User: The target is profilin from Pseudomonas: MNTWQSYVDLNLVGAGLEHAAILGYDGQVWACSAGFAPSLEEITVLHSLFDLPLSALRYGFILDRRKYFTLYVNAHGLLGRRGSRGCVCIKTPEELVIGVYNEELHGSKALKIVETFTDYLRILSF
The starting nanobody is: DVQLVESGGGVVQPGGSLRLSCVASGYTSSIQAMGWYRQAPGKEREKVAHITKYGTANYADSAKGRFTISRDESKNTVYLQMNSLRPEDTAAYYCRARTSRSAFHYWGQGTLVTVSS

Predicted complex (target, then binder):
């Protein structure tokens, strides 16, 4: 029960996110919810935006062919919005975690779900 | 699942060198990083170094300049070259691995390093 996929299914999607993914920094998808398929190009751009906050705020970003407006960005977190829907992207030392929420979940709760999980991951890191 | 076996420990005089090996077996294609930890008697286990599958190495302050971590991808083996050994390096040395399938870290059984006259 400690697979990356079980964390996506139980701790992220099971907690209320519409979709979720856990990625290595090389853009490799370690686990992903069904129906969510961000491309390597999209992931590569997303990774760069943590170090380019003005570009993130100006241009937004794309995940799974959906355009998001950037609400907030720093070196570790990037929040996107697309109407009443959005995403939360948080870096740990070894992973990138993406959560996608729909109109049935507040963005603040989505943020807490992903933050709680990434805090746990930081305890597990090298 | 992944299994890790360490070797290369032994007794060496201060100033000497040892090379530790960690051989991985099982589902090794999932390995994302491997590293070394050590535990001296009565102390907590501490990180020494780790290396990613792409060759990026990271060292604890205590290891910098004296120890080198490296990998041989063809043999699923990670090495720790330890130079200029000191009595405080005496410990059990453990291999640790992380995979793309499990957040759980895998541990080896350990190999003993004793640095003494």
């Amino acid at each position: 029960m400690n697979t990356w996929q079980s964390y996506v299914d139980l701790n992220l999607v099971g907690a209320g996110l519409e979709h979720a993914a856990i990625l290595g920094y090389d853009g490799q998808v370690w686990a992903c919810s069904a129906g969510f398929a961000p491309s390597l190009e999209e992931i590569t751009v997303l990774h760069s935006l943590f170090d380019l906050p003005l570009s993130a705020l100006r241009y937004g970003f794309i995940l799974d062919r959906r355009k998001y407006f950037t609400l907030y960005v720093n070196a570790h977190g990037l929040l996107g919005r697309r109407g009443s829907r959005g995403c939360v992207c948080i870096k740990t030392p070894e992973e990138l975690v993406i959560g996608v929420y729909n109109e049935e979940l507040h963005g603040s709760k989505a943020l807490k779900i992903v933050e709680t999980f990434t805090d746990y991951l930081r305890i597990l890191s090298f | 699942d992944v299994q890790l076996v360490e070797s290369g420990g032994g007794v060496v005089q201060p100033g000497g060198s040892l090379r530790l090996s960690c051989v991985a077996s099982g589902y090794t294609s999932s390995i994302q990083a491997m590293g070394w930890y050590r535990q001296a008697p009565g102390k907590e286990r501490e990180k020494v170094a780790h290396i990613t599958k792409y060759g990026t190495a990271n060292y604890a302050d205590s290891a910098k300049g004296r120890f080198t971590i490296s990998r041989d991808e063809s043999k699923n083996t990670v090495y720790l070259q330890m130079n200029s050994l000191r009595p405080e390096d005496t410990a059990a040395y453990y291999c640790r691995a992380r995979t793309s399938r499990s957040a759980f870290h895998y541990w080896g059984q350990g190999t003993l390093v004793t640095v003494s006259s």
Where do they meet?

Reply: With each chain numbered sequentially, the binder's CDR3 runs along target Asn2, Trp4 and Tyr7 and reaches Glu94 and Glu95. CDR1 touches target Trp30, CDR2 meets Asp26, and several binder residues surround the target's terminal Phe126. All structures here are modeled, and every binding verdict is a prediction drawn from them, not a measurement.

User: What do Ser100→Asn and Ala103→Pro do in the binder's CDR3?

Reply: The predicted effect is positive. Asn100 lies against target Trp30, as serine does. Proline has no amide hydrogen, and the backbone bond to target Asn2 disappears, but its ring keeps contact with Trp4 and Tyr7 and adds Leu124. That nonpolar fit may explain the gain, though neither substitution is isolated. This mutant becomes the reference, the design to beat.

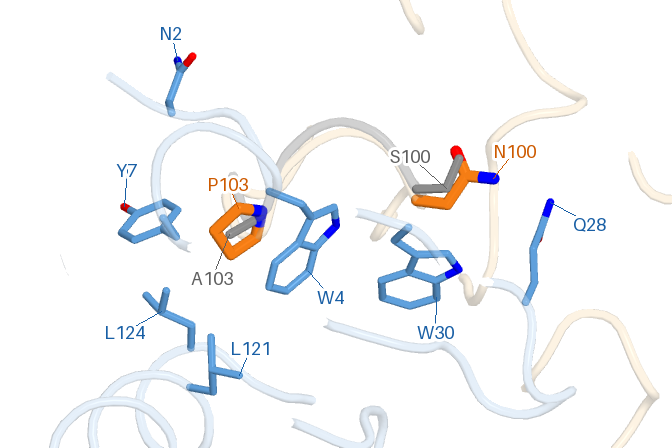
Ser100→Asn and Ala103→Pro near target Trp4, Tyr7, Trp30 and Leu124, with old side chains gray, new ones orange and target residues blue. Throughout, dashed lines are the polar contacts of just the one model drawn; the description keeps to bonds found in a majority of the models.

User: And Arg101→Leu with Phe104→Arg?

Reply: Computed binding goes down sharply, and no reliable complex emerges. In the reference, Arg101 bonds backbone to backbone with target Trp4, and Phe104 rests against target Asn2. Leucine could make the same backbone bond, so the cause is unclear.

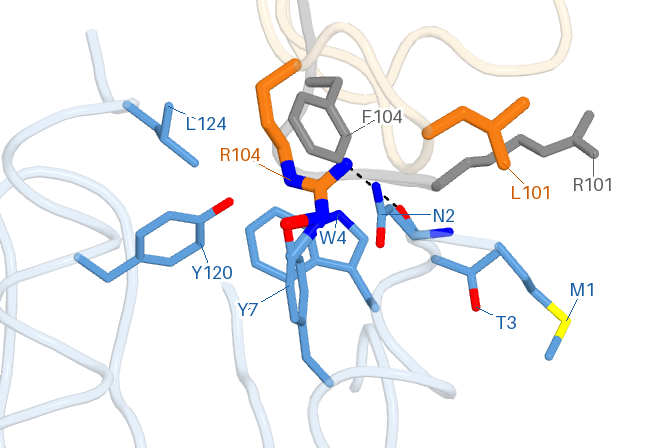
Arg101→Leu and Phe104→Arg near target Asn2, Trp4 and Tyr7.

User: What about Thr99→Pro and Ser102→Thr?

Reply: The calculation strongly disfavors them and cannot settle on a placement. Thr99's backbone normally hydrogen-bonds to target Trp4, and Ser102 to the backbone of target Asn2. Proline restricts backbone shape and may distort this stretch of CDR3.

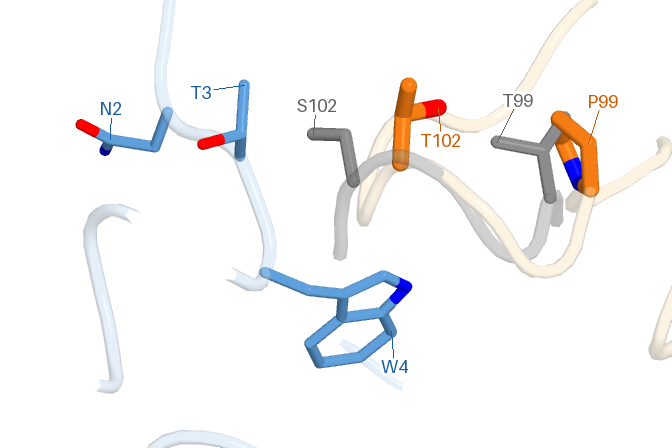
Thr99→Pro and Ser102→Thr beside target Asn2, Thr3 and Trp4.

User: How does Met34→Ile with Phe104→Glu fare?

Reply: It is predicted to boost binding. CDR1 position 34 only grazes target Phe126 with either residue, while Glu104 replaces a simple contact with a hydrogen bond to target Asn2. That polar pairing is a plausible but unproven cause. Both substitutions join the reference.

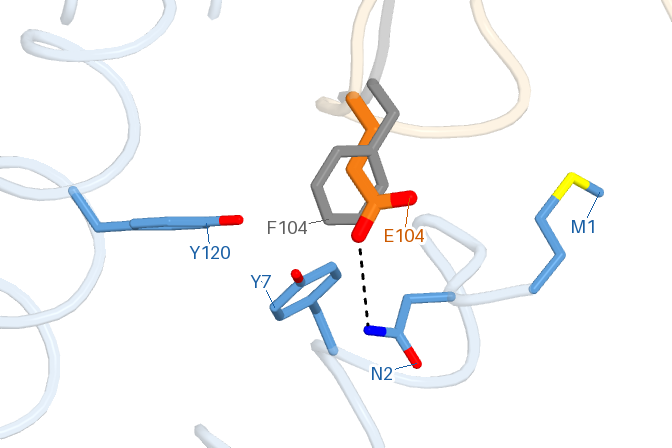
Phe104→Glu among target Met1, Asn2, Tyr7 and Tyr120.

User: What happens with Gln32→Ile, Thr52→Asn and Ser102→Thr?

Reply: Computed binding goes down. Ile32 keeps target Trp30 and adds Glu94, position 52 makes no lasting contact either way, and Thr102 preserves the bond to target Asn2. Elsewhere, binder Arg98 gains contact with target Leu124 but loses its bond to that backbone and its contact with Phe126. Binder Glu104 also loses its Asn2 bond. These indirect losses may outweigh the gains.

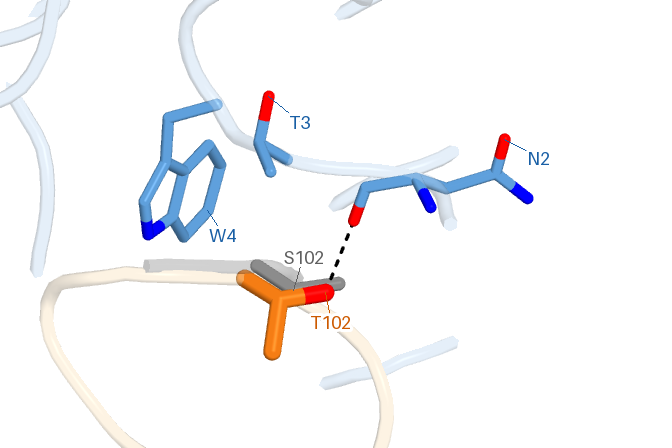
Ser102→Thr beside target Asn2, Thr3 and Trp4.

User: And Ala33→Val plus Tyr54→Gly?

Reply: The predicted effect is negative. Val33 still touches target Phe126, but glycine at CDR2 position 54 gives up tyrosine's hydrogen bond and contact with target Asp26, a likely cost. Binder Lys47 gains a bond to the Phe126 backbone, while binder Arg96 and Glu104 lose theirs to target Leu124 and Asn2.

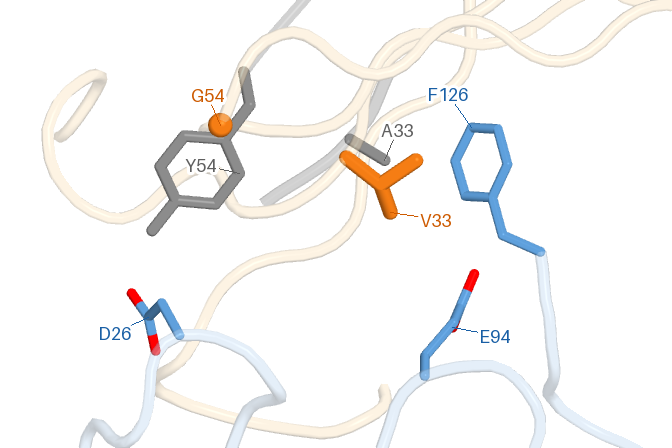
Ala33→Val and Tyr54→Gly with target Asp26, Glu94 and Phe126.

User: Suppose Ala33→Val is paired with Ser102→Val?

Reply: This mutant is heavily disfavored by the calculation, with no dependable docking. Valine lacks the hydroxyl serine offers target Asn2, and it adds bulk at position 33 beside target Phe126. Val33 still docks in the previous mutant, so it probably isn't the whole cause.

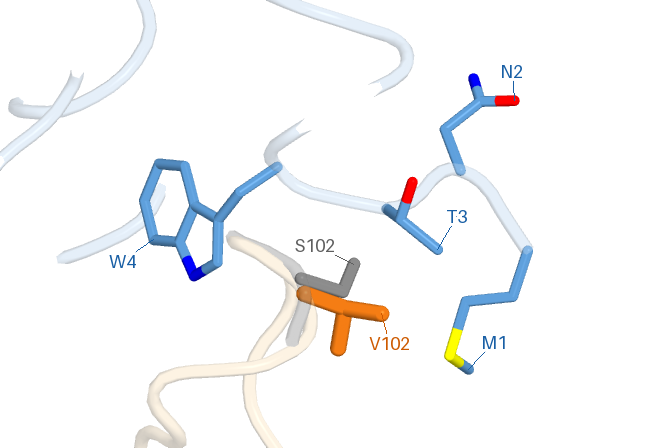
Ser102→Val near target Met1, Asn2, Thr3 and Trp4.

User: What about Gln32→Thr with Ser102→Val?

Reply: They are predicted to diminish binding. Thr32 maintains the contact with target Trp30, but Val102 merely brushes target Met1 through Trp4. Binder Arg98 gains contact with Trp4, yet positions 102 and 104 both lose their bonds to Asn2, apparently without enough in return.

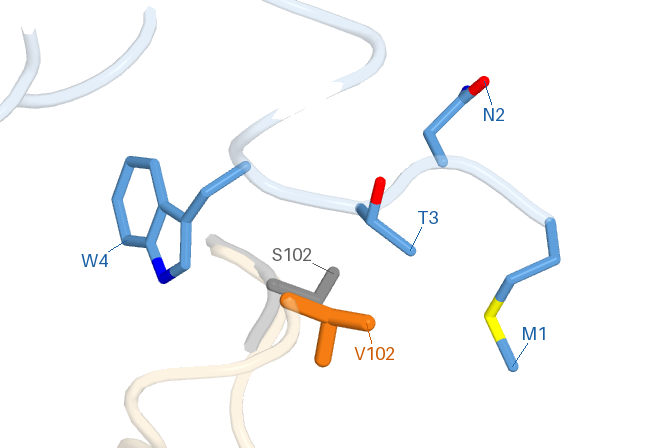
Ser102→Val alongside target Met1 through Trp4.

User: And Arg98→Trp with Arg101→Tyr?

Reply: Computed binding drops steeply, and the binder's position becomes uncertain. Arg98 forms salt bridges with target Glu94 and Glu95, bonds to the Leu124 backbone and touches Phe126. Neutral tryptophan cannot replace those charge pairs, though changing Arg101 beside target Trp4 may also contribute.

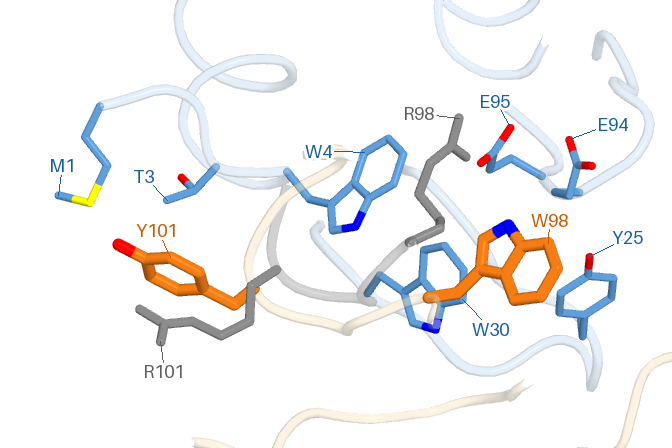
Arg98→Trp and Arg101→Tyr near target Trp4, Glu94 and Glu95.

User: What does the calculation make of Asn100→Ile and Tyr106→Asn?

Reply: It strongly disfavors them, yielding no trustworthy complex. Asn100 lies against target Trp30, while Tyr106 hardly reaches target Met1. These modest contacts don't explain so large a drop.

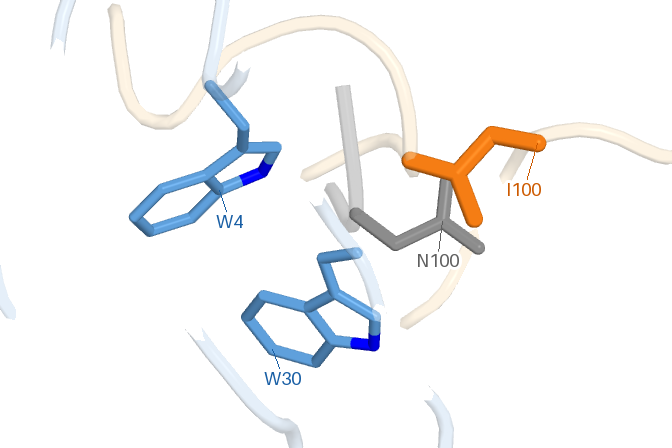
Asn100→Ile near target Trp4 and Trp30.

User: How about Ala33→Leu, Arg98→His and Pro103→Met?

Reply: The predicted effect is strongly negative, with no credible binding arrangement. Leucine may crowd target Phe126, short and mostly neutral histidine is ill suited to bridging Glu94 and Glu95, and flexible methionine replaces the ring nestled against Trp4, Tyr7 and Leu124. Any could be responsible.

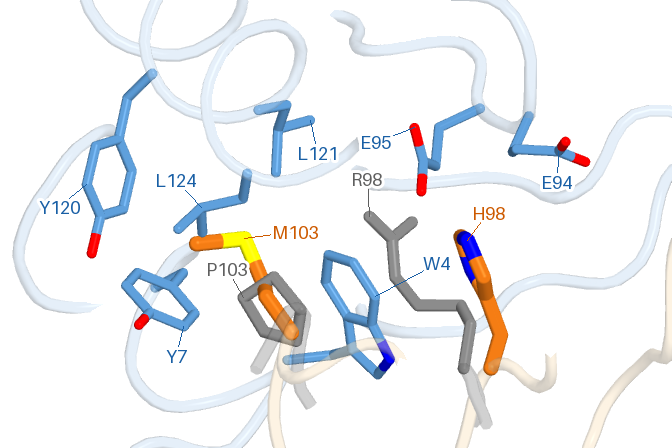
Arg98→His and Pro103→Met near target Trp4, Tyr7, Glu94, Glu95 and Leu124.

User: And Lys53→His, Ser102→Asn and Glu104→Tyr?

Reply: Together they are predicted to diminish binding greatly, leaving the docking unresolved. Lys53's salt bridge to target Asp26 is at stake, along with the bonds from Ser102 and Glu104 to target Asn2. Disturbing both patches at once may be too much.

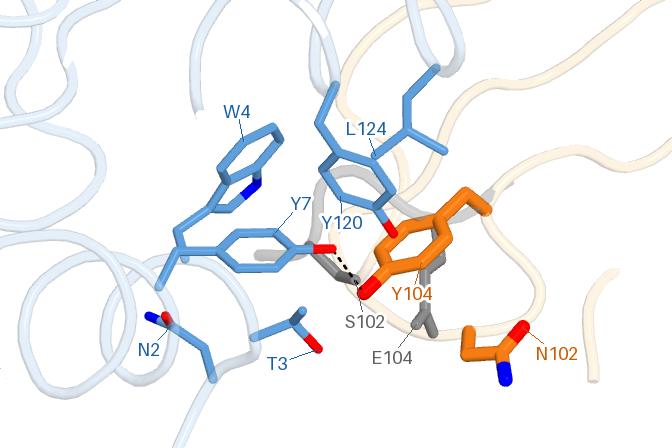
Ser102→Asn and Glu104→Tyr near target Asn2, Trp4, Tyr7 and Tyr120.

User: What happens with Gln32→Thr, Ser102→Val and His105→Pro?

Reply: Computed binding goes up markedly. Thr32 stays against target Trp30, and Val102 trades serine's Asn2 bond for contact with target Met1 and a backbone bond to Trp4. Pro105 gives up histidine's bond to the Leu124 backbone and only skims the target. Binder Glu104 switches its hydrogen bond from target Asn2 to Tyr120, and binder Arg98 adds contacts with Glu94 and Leu124.

The same mutant without Pro105 is disfavored, so proline makes the difference in this background, probably by shaping CDR3 to seat its neighbors better. All three substitutions enter the reference.

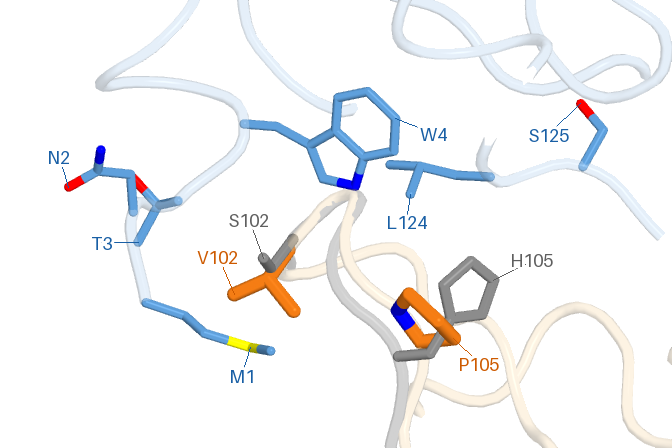
Ser102→Val and His105→Pro near target Met1, Trp4 and Leu124.

User: And Gly35→Ile, Thr99→Met and Asn100→Ile?

Reply: They are strongly disfavored, and the calculation finds no convincing placement. Gly35 sits at the fringe of target Phe126, where isoleucine may not fit. The other two alter the stretch meeting target Trp4 and Trp30. Both Ile100 mutants fare badly, but neither isolates it.

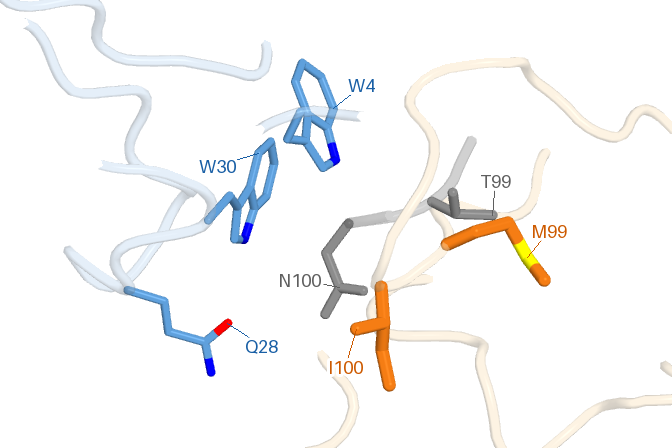
Thr99→Met and Asn100→Ile near target Trp4, Gln28 and Trp30.

User: What about Ala33→Lys, Arg96→Leu and Val102→Ile?

Reply: Computed binding goes far down. Lys33 keeps contact with target Phe126, bonds to its backbone and forms a salt bridge with Glu94. Leu96 still touches Phe126 but loses arginine's bond to the Leu124 backbone. Ile102 retains the Trp4 bond while shifting from target Met1 to Asn2, and contact with Leu124 passes from binder Arg98 to Glu104. Losing Arg96 may matter, but the contacts don't fully explain the drop.

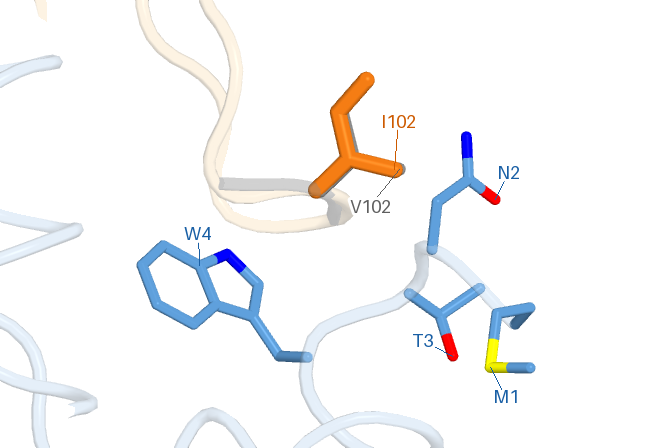
Val102→Ile beside target Met1, Asn2 and Trp4.

User: Which design comes out best?

Reply: The one carrying Thr32, Ile34, Asn100, Val102, Pro103, Glu104 and Pro105: DVQLVESGGGVVQPGGSLRLSCVASGYTSSITAIGWYRQAPGKEREKVAHITKYGTANYADSAKGRFTISRDESKNTVYLQMNSLRPEDTAAYYCRARTNRVPEPYWGQGTLVTVSS
Its predicted binding is far better than the starting design's, and its interface is modeled with confidence.

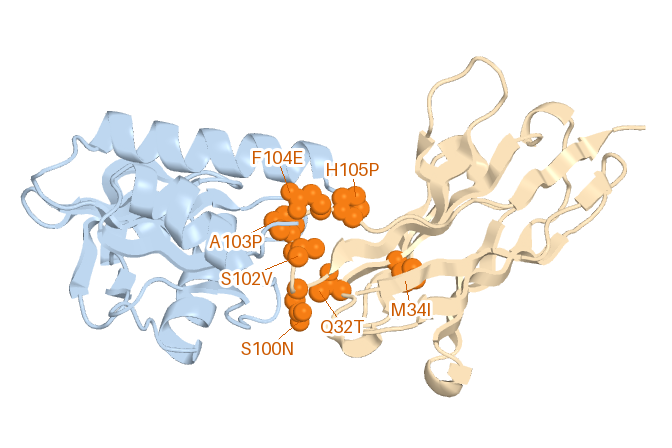
The whole final complex, with the target pale blue, the binder pale orange and side chains that differ from the start as orange spheres.

User: So what does this target want from a binder?

Reply: The predictions favor a CDR3 whose backbone bonds to target Trp4 at positions 99, 101 and 102. Pro103 covers target Trp4 and Tyr7, Glu104 hydrogen-bonds to Tyr7 and Tyr120, and Val102 meets Met1, though valine is favored only alongside Pro105.

They also favor positive side chains facing the target's acids: Arg98 for Glu94 and Glu95, and Lys53, supported by Tyr54, for Asp26. Binder Arg96 and Arg98 hold the target Leu124 backbone and surround Phe126 together with Ala33, Tyr37, Lys47 and His50. Compact, polar Thr32 and Asn100 lie against target Trp30.

Mutants that enlarge Ala33 or Gly35, replace Arg96, Arg98 or Arg101, strip away Tyr54, change Thr99 or put isoleucine at 100 are all disfavored. Those substitutions always come with others, so they are cautions rather than individual verdicts.